The starting design is an 86-residue minibinder that lays its first helix against the divalent-cation tolerance protein CutA from Pseudomonadota. All structures and outcomes here are computed predictions, untested by experiment.

Target sequence: MSTDYCVIYCTCPNQETAENLSALLLEKRLVACLNIVPNLSSHYIWQGKITKGEELLLVMKTKTSKLTQVEGLILEVHPYEFPEFIAMPIIYGNRQYLDWVNEVVD

Starting binder sequence: GPVDVDALSDEKLELLFYKIKNVMAMVNEGKPVAGKRGPFDWSLLQTDPELRRKAQRIVEDAPKISKAELYAQVKSLLKDILKAQQ

Co-folded model of the target and the binder:
């Protein structure tokens, strides 16, 4: 059983991008809240090689129905050609918190 | 396909201004900027000194000017990018 809400992960290369994306998404009411988690050490395979980078993680909470709009905005303004954007269903959350998410997201 | 910069909506110009800010943050940190997404080759803000300088001025001036003036400057930069891509 899942709710109509999701958590979205998106990585950012620097604080300025994270803050710019956060401001834009909140202004447009596409997400209810987000966390900017600093000091992310990213390890990934790129062009056949293990690669390391320093990033920040955006953790966003919103309605699942907003995923396409959130992704579209991020793809337009994110400085990466191929930004990380993944969503996970919220299987459970306290009722008052999820009601608040519903109220603030357009 | 060809893009008509003068026909871009204010909503699109706002998003492109945010794109310019985010690309310039990468440039100012010395991080590589990936190439083209959509009609514009954003790596030119890193590799072309005149385009880089113009983009930096737009970011610096944005809080000091009207939205109309900002969007005119964004359009001018976008036209310069398209010209440099030819």
């Amino acid at each position: 059983m899942s709710t109509d809400y999701c958590v979205i992960y998106c990585t950012c290369p620097n604080q300025e991008t994270a803050e710019n994306l956060s401001a834009l998404l909140l202004e447009k009411r596409l997400v209810a809240c987000l966390n900017i988690v600093p000091n992310l050490s990213s390890h990934y395979i790129w062009q056949g090689k293990i690669t390391k980078g320093e990033e920040l993680l955006l953790v966003m909470k919103t309605k699942t129905s907003k995923l396409t709009q959130v992704e579209g905005l991020i793809l337009e303004v994110h400085p990466y050609e191929f930004p990380e954007f993944i969503a996970m269903p919220i299987i459970y959350g306290n009722r008052q918190y999820l009601d608040w998410v519903n109220e603030v997201v357009d | 396909g060809p893009v008509d910069v003068d026909a871009l909506s204010d909503e699109k110009l706002e998003l492109l201004f945010y794109k310019i800010k985010n690309v310039m943050a990468m440039v100012n940190e010395g991080k590589p900027v990936a190439g083209k997404r959509g009609p514009f080759d954003w790596s030119l803000l890193q590799t072309d000194p005149e385009l880089r300088r113009k983009a930096q001025r737009i970011v610096e001036d944005a809080p000091k000017i009207s939205k109309a003036e900002l969007y005119a400057q964004v359009k001018s930069l976008l036209k310069d990018i398209l010209k440099a891509q030819q």

The binder's Leu15 and Tyr18 cover a hydrophobic patch around target Leu24 and Val77, while its Lys19 and Asn22 hydrogen-bond to the target backbone and its Met26 rests on target Pro13 and Pro79. At one end of the interface, binder Lys12 and Glu14 form salt bridges with target Glu76 and Lys28. At the other, binder Glu29 meets target Asn14. Each mutant is compared with the parent sequence, the best design up to that point.

What do A34D and K36E do in the binder's loop?

Predicted binding is about the same, so the parent sequence stays. Ala34 only grazes target Glu81, and Asp34 has no lasting contact, while Glu36 leans on Glu81 more than Lys36 does. The original side chains seem to contribute little.

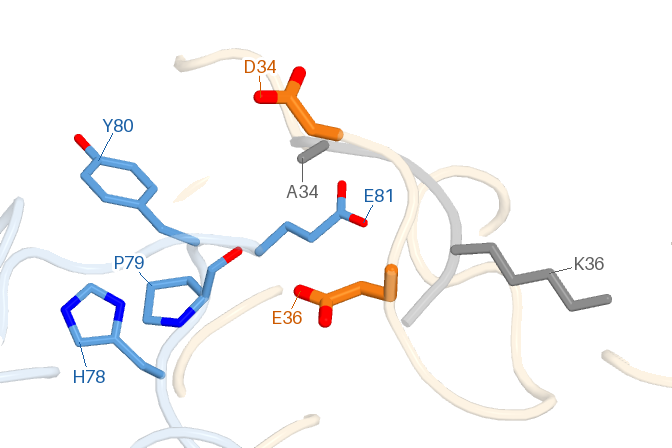
K36E and A34D near target Tyr80 and Glu81, with old side chains gray, new ones orange and target residues blue. The close-ups each come from a single predicted structure, whose polar contacts are dashed; some don't hold up in repeat predictions, and the text doesn't count them.

How does the binder fare with M26A and R37L?

This pair is expected to hurt. Alanine still touches target Pro79 but loses methionine's reach to Pro13, and Leu37 cannot make arginine's hydrogen bond to the backbone of target Leu75. Either loss could be responsible.

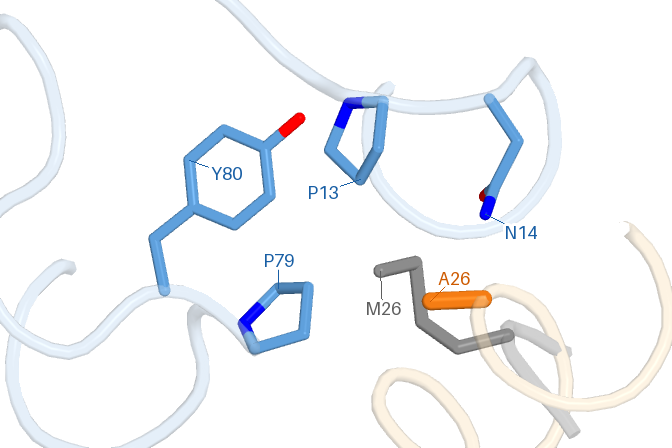
M26A beside target Pro13 and Pro79.

What about L15I with R37K?

These edits are predicted to improve binding, and both enter the parent sequence. Ile15 stays against target Leu73 but exchanges Leu24 and Val77 for Lys28 and Glu76. Lys37 bonds to the target backbone at Glu81 instead of Leu75. Binder Glu11 also gains a salt bridge to target Lys28, and binder Lys21 a hydrogen bond to target Asn20, so the benefit may be spread along the interface.

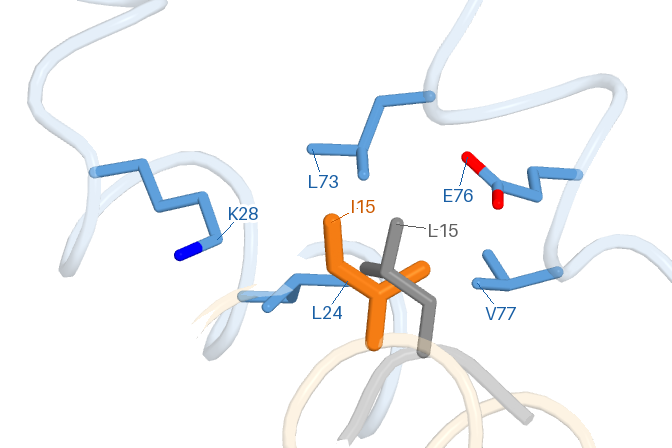
L15I among target Leu24, Lys28, Leu73 and Glu76.

What follows from A25D and E29Y?

The predicted effect is strongly negative, and the binder can no longer be placed reliably. In the parent sequence, Ala25 lies against target Glu16 and Glu29 hydrogen-bonds to target Asn14. Aspartate might repel the target's glutamate, or tyrosine might fit poorly.

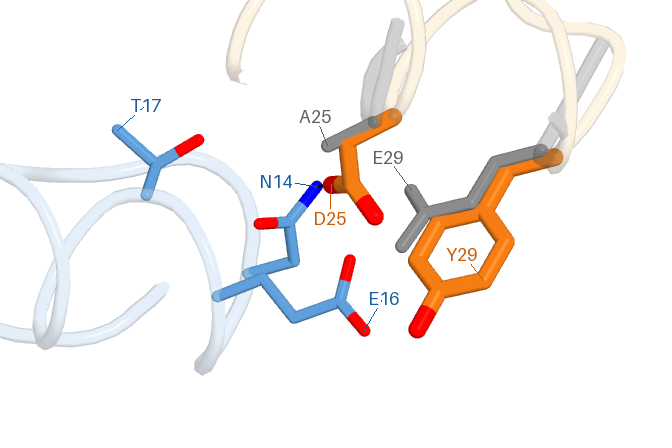
A25D and E29Y with target Asn14, Glu16 and Thr17.

How do K21Y, K31M and A34L work out together?

This mutant is far inferior by the score, with no dependable model of the complex. The two lysines it removes hydrogen-bond to target Asn20 and the Pro13 backbone, and Ala34 contacts target Glu81. Giving up those polar bonds is one plausible cost.

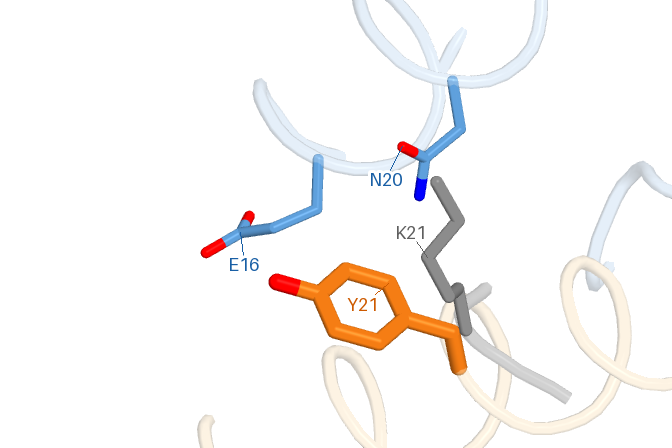
K21Y near target Glu16 and Asn20.

What happens with E14K, I15V and K31F?

They are predicted to impair binding greatly. Lys14 turns a like-charge encounter with target Glu27 into a salt bridge, but the smaller Val15 loses target Lys28, and Phe31 gives up the hydrogen bond to the target's Pro13 backbone. One attractive charge pair does not rescue the set.

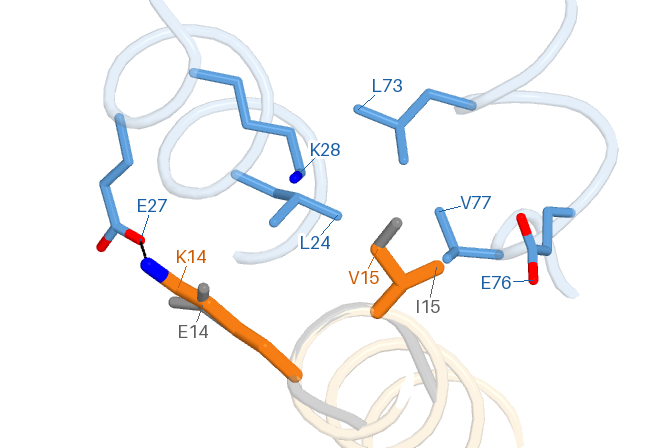
I15V and E14K facing target Glu27, Lys28 and Leu73.

And if the edits are E14N and E29H?

The predicted effect is positive, and both are carried forward. Neutral Asn14 on the binder hydrogen-bonds to target Glu27, where glutamate puts two negative charges together. His29 stays against the target's Asn14 but now hydrogen-bonds to its Glu16 instead. Removing acids near these glutamates probably helps, even though binder Lys31 loses its backbone bond.

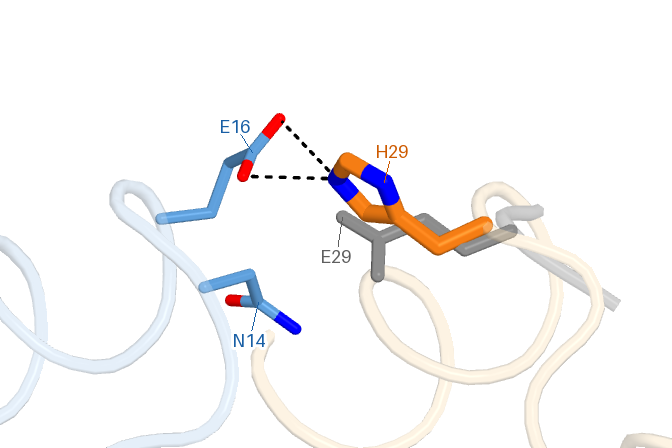
E29H next to target Asn14 and Glu16.

Where do N14K, I15Y and L16K lead?

The mutant is inferior by the score. Lys14 replaces a hydrogen bond to target Glu27 with a salt bridge, and Lys16 pairs with target Glu76, which leucine only brushes. Tyr15 adds target Leu24 and Val77 to isoleucine's contacts. Binder Lys21 loses some contact with target Asn20, but the mostly richer interface leaves the result unexplained.

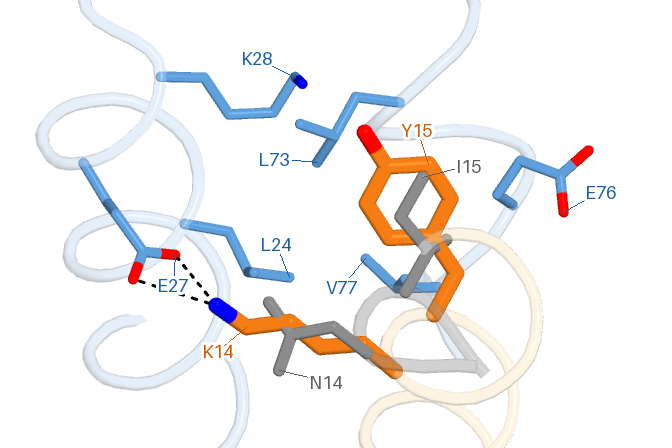
I15Y and N14K with target Leu24, Glu27 and Val77.

What does I15Y do when paired with A34K?

The combination is expected to hurt badly. Tyr15 again adds target Leu24, while Lys34 loses alanine's contact with target Glu81. Two setbacks with tyrosine suggest that it is too bulky for position 15, although neither isolates it.

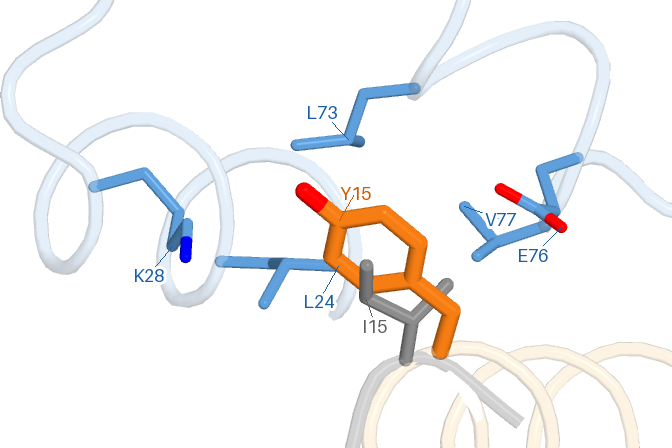
I15Y against target Leu24, Lys28 and Leu73.

How does the binder respond to N22S and H29Y?

These edits are predicted to impair binding severely. Asn22 touches target Thr17 and Pro79 and hydrogen-bonds to both Asn20 and the Val77 backbone, as its amide can donate and accept. The shorter serine reaches only Val77. Tyr29 remains against target Asn14 but lacks histidine's bond to Glu16, so both edits thin the polar network.

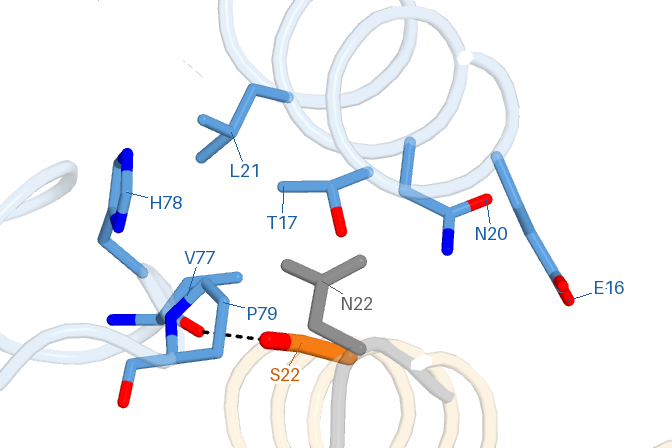
N22S amid target Thr17, Asn20, Val77 and Pro79.

What comes of M26G, A34G and K37I?

The mutant is far inferior by the score, and its position on the target is uncertain. Glycine removes the side chain covering target Pro13 and Pro79 and may also loosen the helix. The other edits alter loop residues beside target Glu81, and their share is unknown.

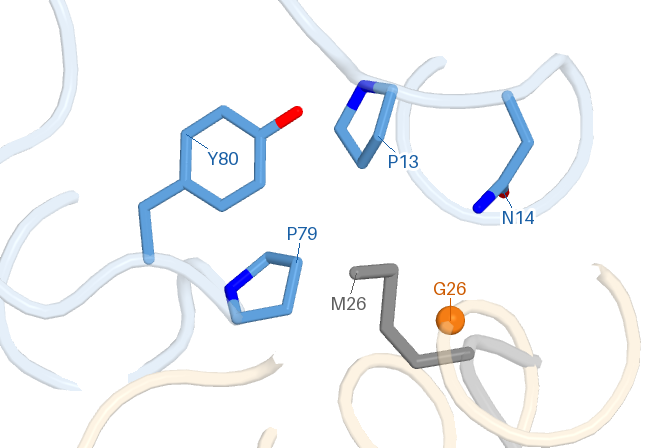
M26G opposite target Pro13 and Pro79.

What is the effect of E11D, R52S and A68E?

They are expected to help, and all three join the parent sequence. Asp11 keeps the salt bridge to target Lys28 with a shorter side chain. Positions 52 and 68, in the binder's third and fourth helices, have no stable target contact before or after. The contacts do not explain this gain.

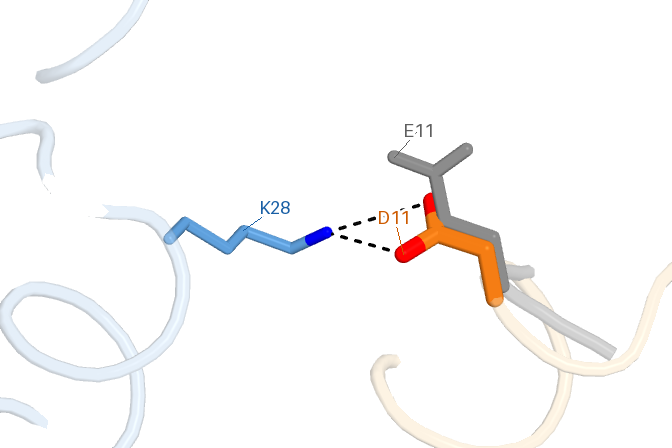
E11D beside target Lys28.

How about Y18F, K19Y and N22G?

The predicted effect is sharply negative, and no trustworthy arrangement of the complex emerges. Phenylalanine lacks the hydroxyl with which Tyr18 now bonds to target Glu27. Lys19, bonded to the target's His78 backbone, is gone too, as is the Asn22 amide. Together these losses probably strip the helix of its central anchors.

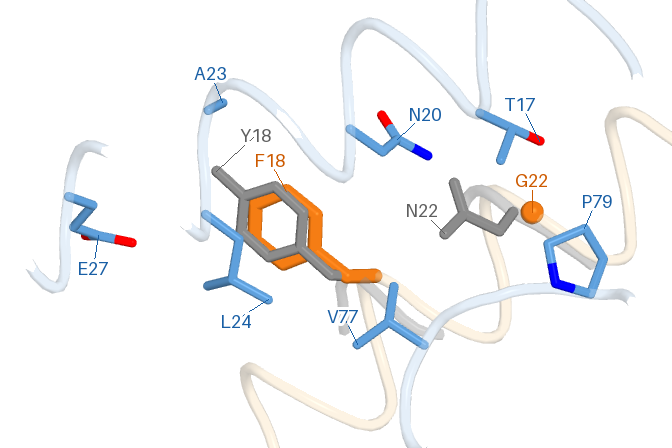
Y18F and N22G with target Asn20, Glu27 and Val77.

What do N14L, Y18W and K19L bring?

They are expected to hurt considerably. Leu14 and Trp18 both forfeit hydrogen bonds to target Glu27, though tryptophan still lies on Asn20 and Leu24. Leu19 retains target Val77 but cannot bond to the His78 backbone, and binder Asp11 loses its salt bridge. Hydrophobic contact seems a poor substitute here.

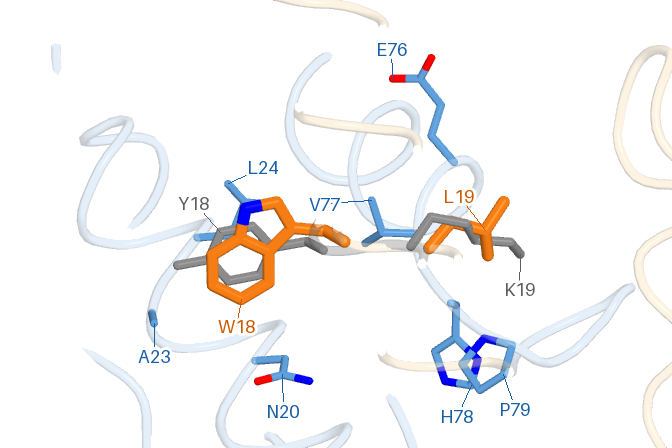
Y18W and K19L over target Leu24, Val77 and His78.

What if N14L comes with K21P?

By the score, this mutant is much inferior. Leu14 trades the hydrogen bond to target Glu27 for contact with Leu24, and Pro21 scarcely reaches target Asn20, lysine's hydrogen-bond partner. Proline may also distort the helix.

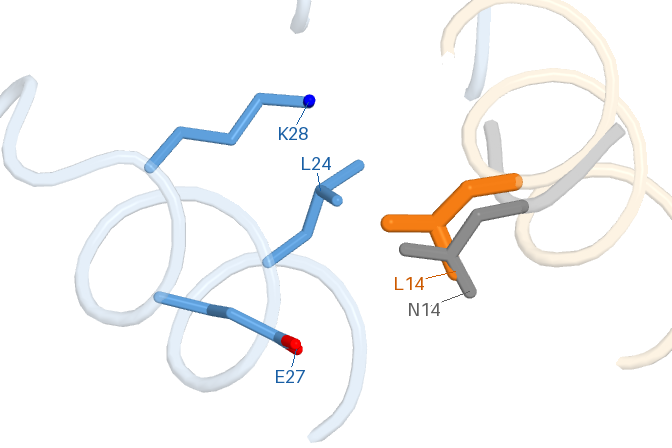
N14L near target Leu24, Glu27 and Lys28.

How do K12R, Y18H and K19L compare with the parent sequence?

They are predicted to impair binding markedly. Arg12 preserves the salt bridge to target Glu76, but His18 loses target Ala23 and Glu27, and Leu19 again drops the bond to the target's His78 backbone. Binder Ile15 also slips off target Lys28 and Leu73. The losses at positions 18 and 19 are likely contributors.

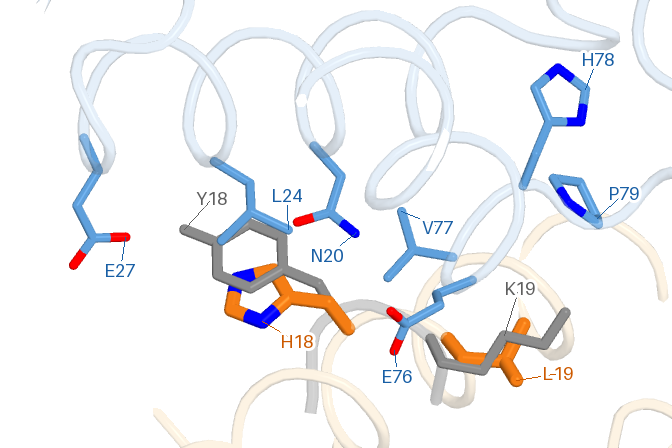
Y18H and K19L alongside target Asn20, Glu27 and His78.

The best design overall carries E11D, E14N, L15I, E29H, R37K, R52S and A68E. It is far superior to the start by the score, and its interface is predicted with confidence.

Final binder sequence: GPVDVDALSDDKLNILFYKIKNVMAMVNHGKPVAGKKGPFDWSLLQTDPELSRKAQRIVEDAPKISKEELYAQVKSLLKDILKAQQ

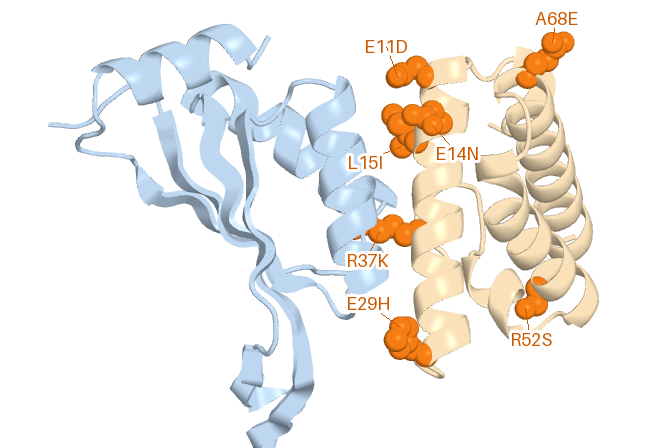
The final complex, with the target pale blue, the binder pale orange and side chains that differ from the start as orange spheres.

Against CutA, the predictions favor a helix that combines modest hydrophobic contacts with well-placed hydrogen bonds, though each position's role is inferred from edits made in groups. In the center, they favor binder Tyr18 across target Leu24 and Glu27, Lys19 and Asn22 bonding to the target backbone at His78 and Val77, and Lys21 reaching target Asn20. Position 15 suits a medium aliphatic residue such as isoleucine on target Leu73, and position 26 a long one such as methionine on the two prolines.

At the edges, the preferred binder has an acid at 11 for target Lys28, a base at 12 for target Glu76, and asparagine at 14, alanine at 25 and histidine at 29 near target Glu27 and Glu16. The predictions go against mutants with tyrosine at 15 or 29, glycine or proline in the helix, or hydrophobic replacements for its hydrogen-bonding side chains, even when new contacts appear.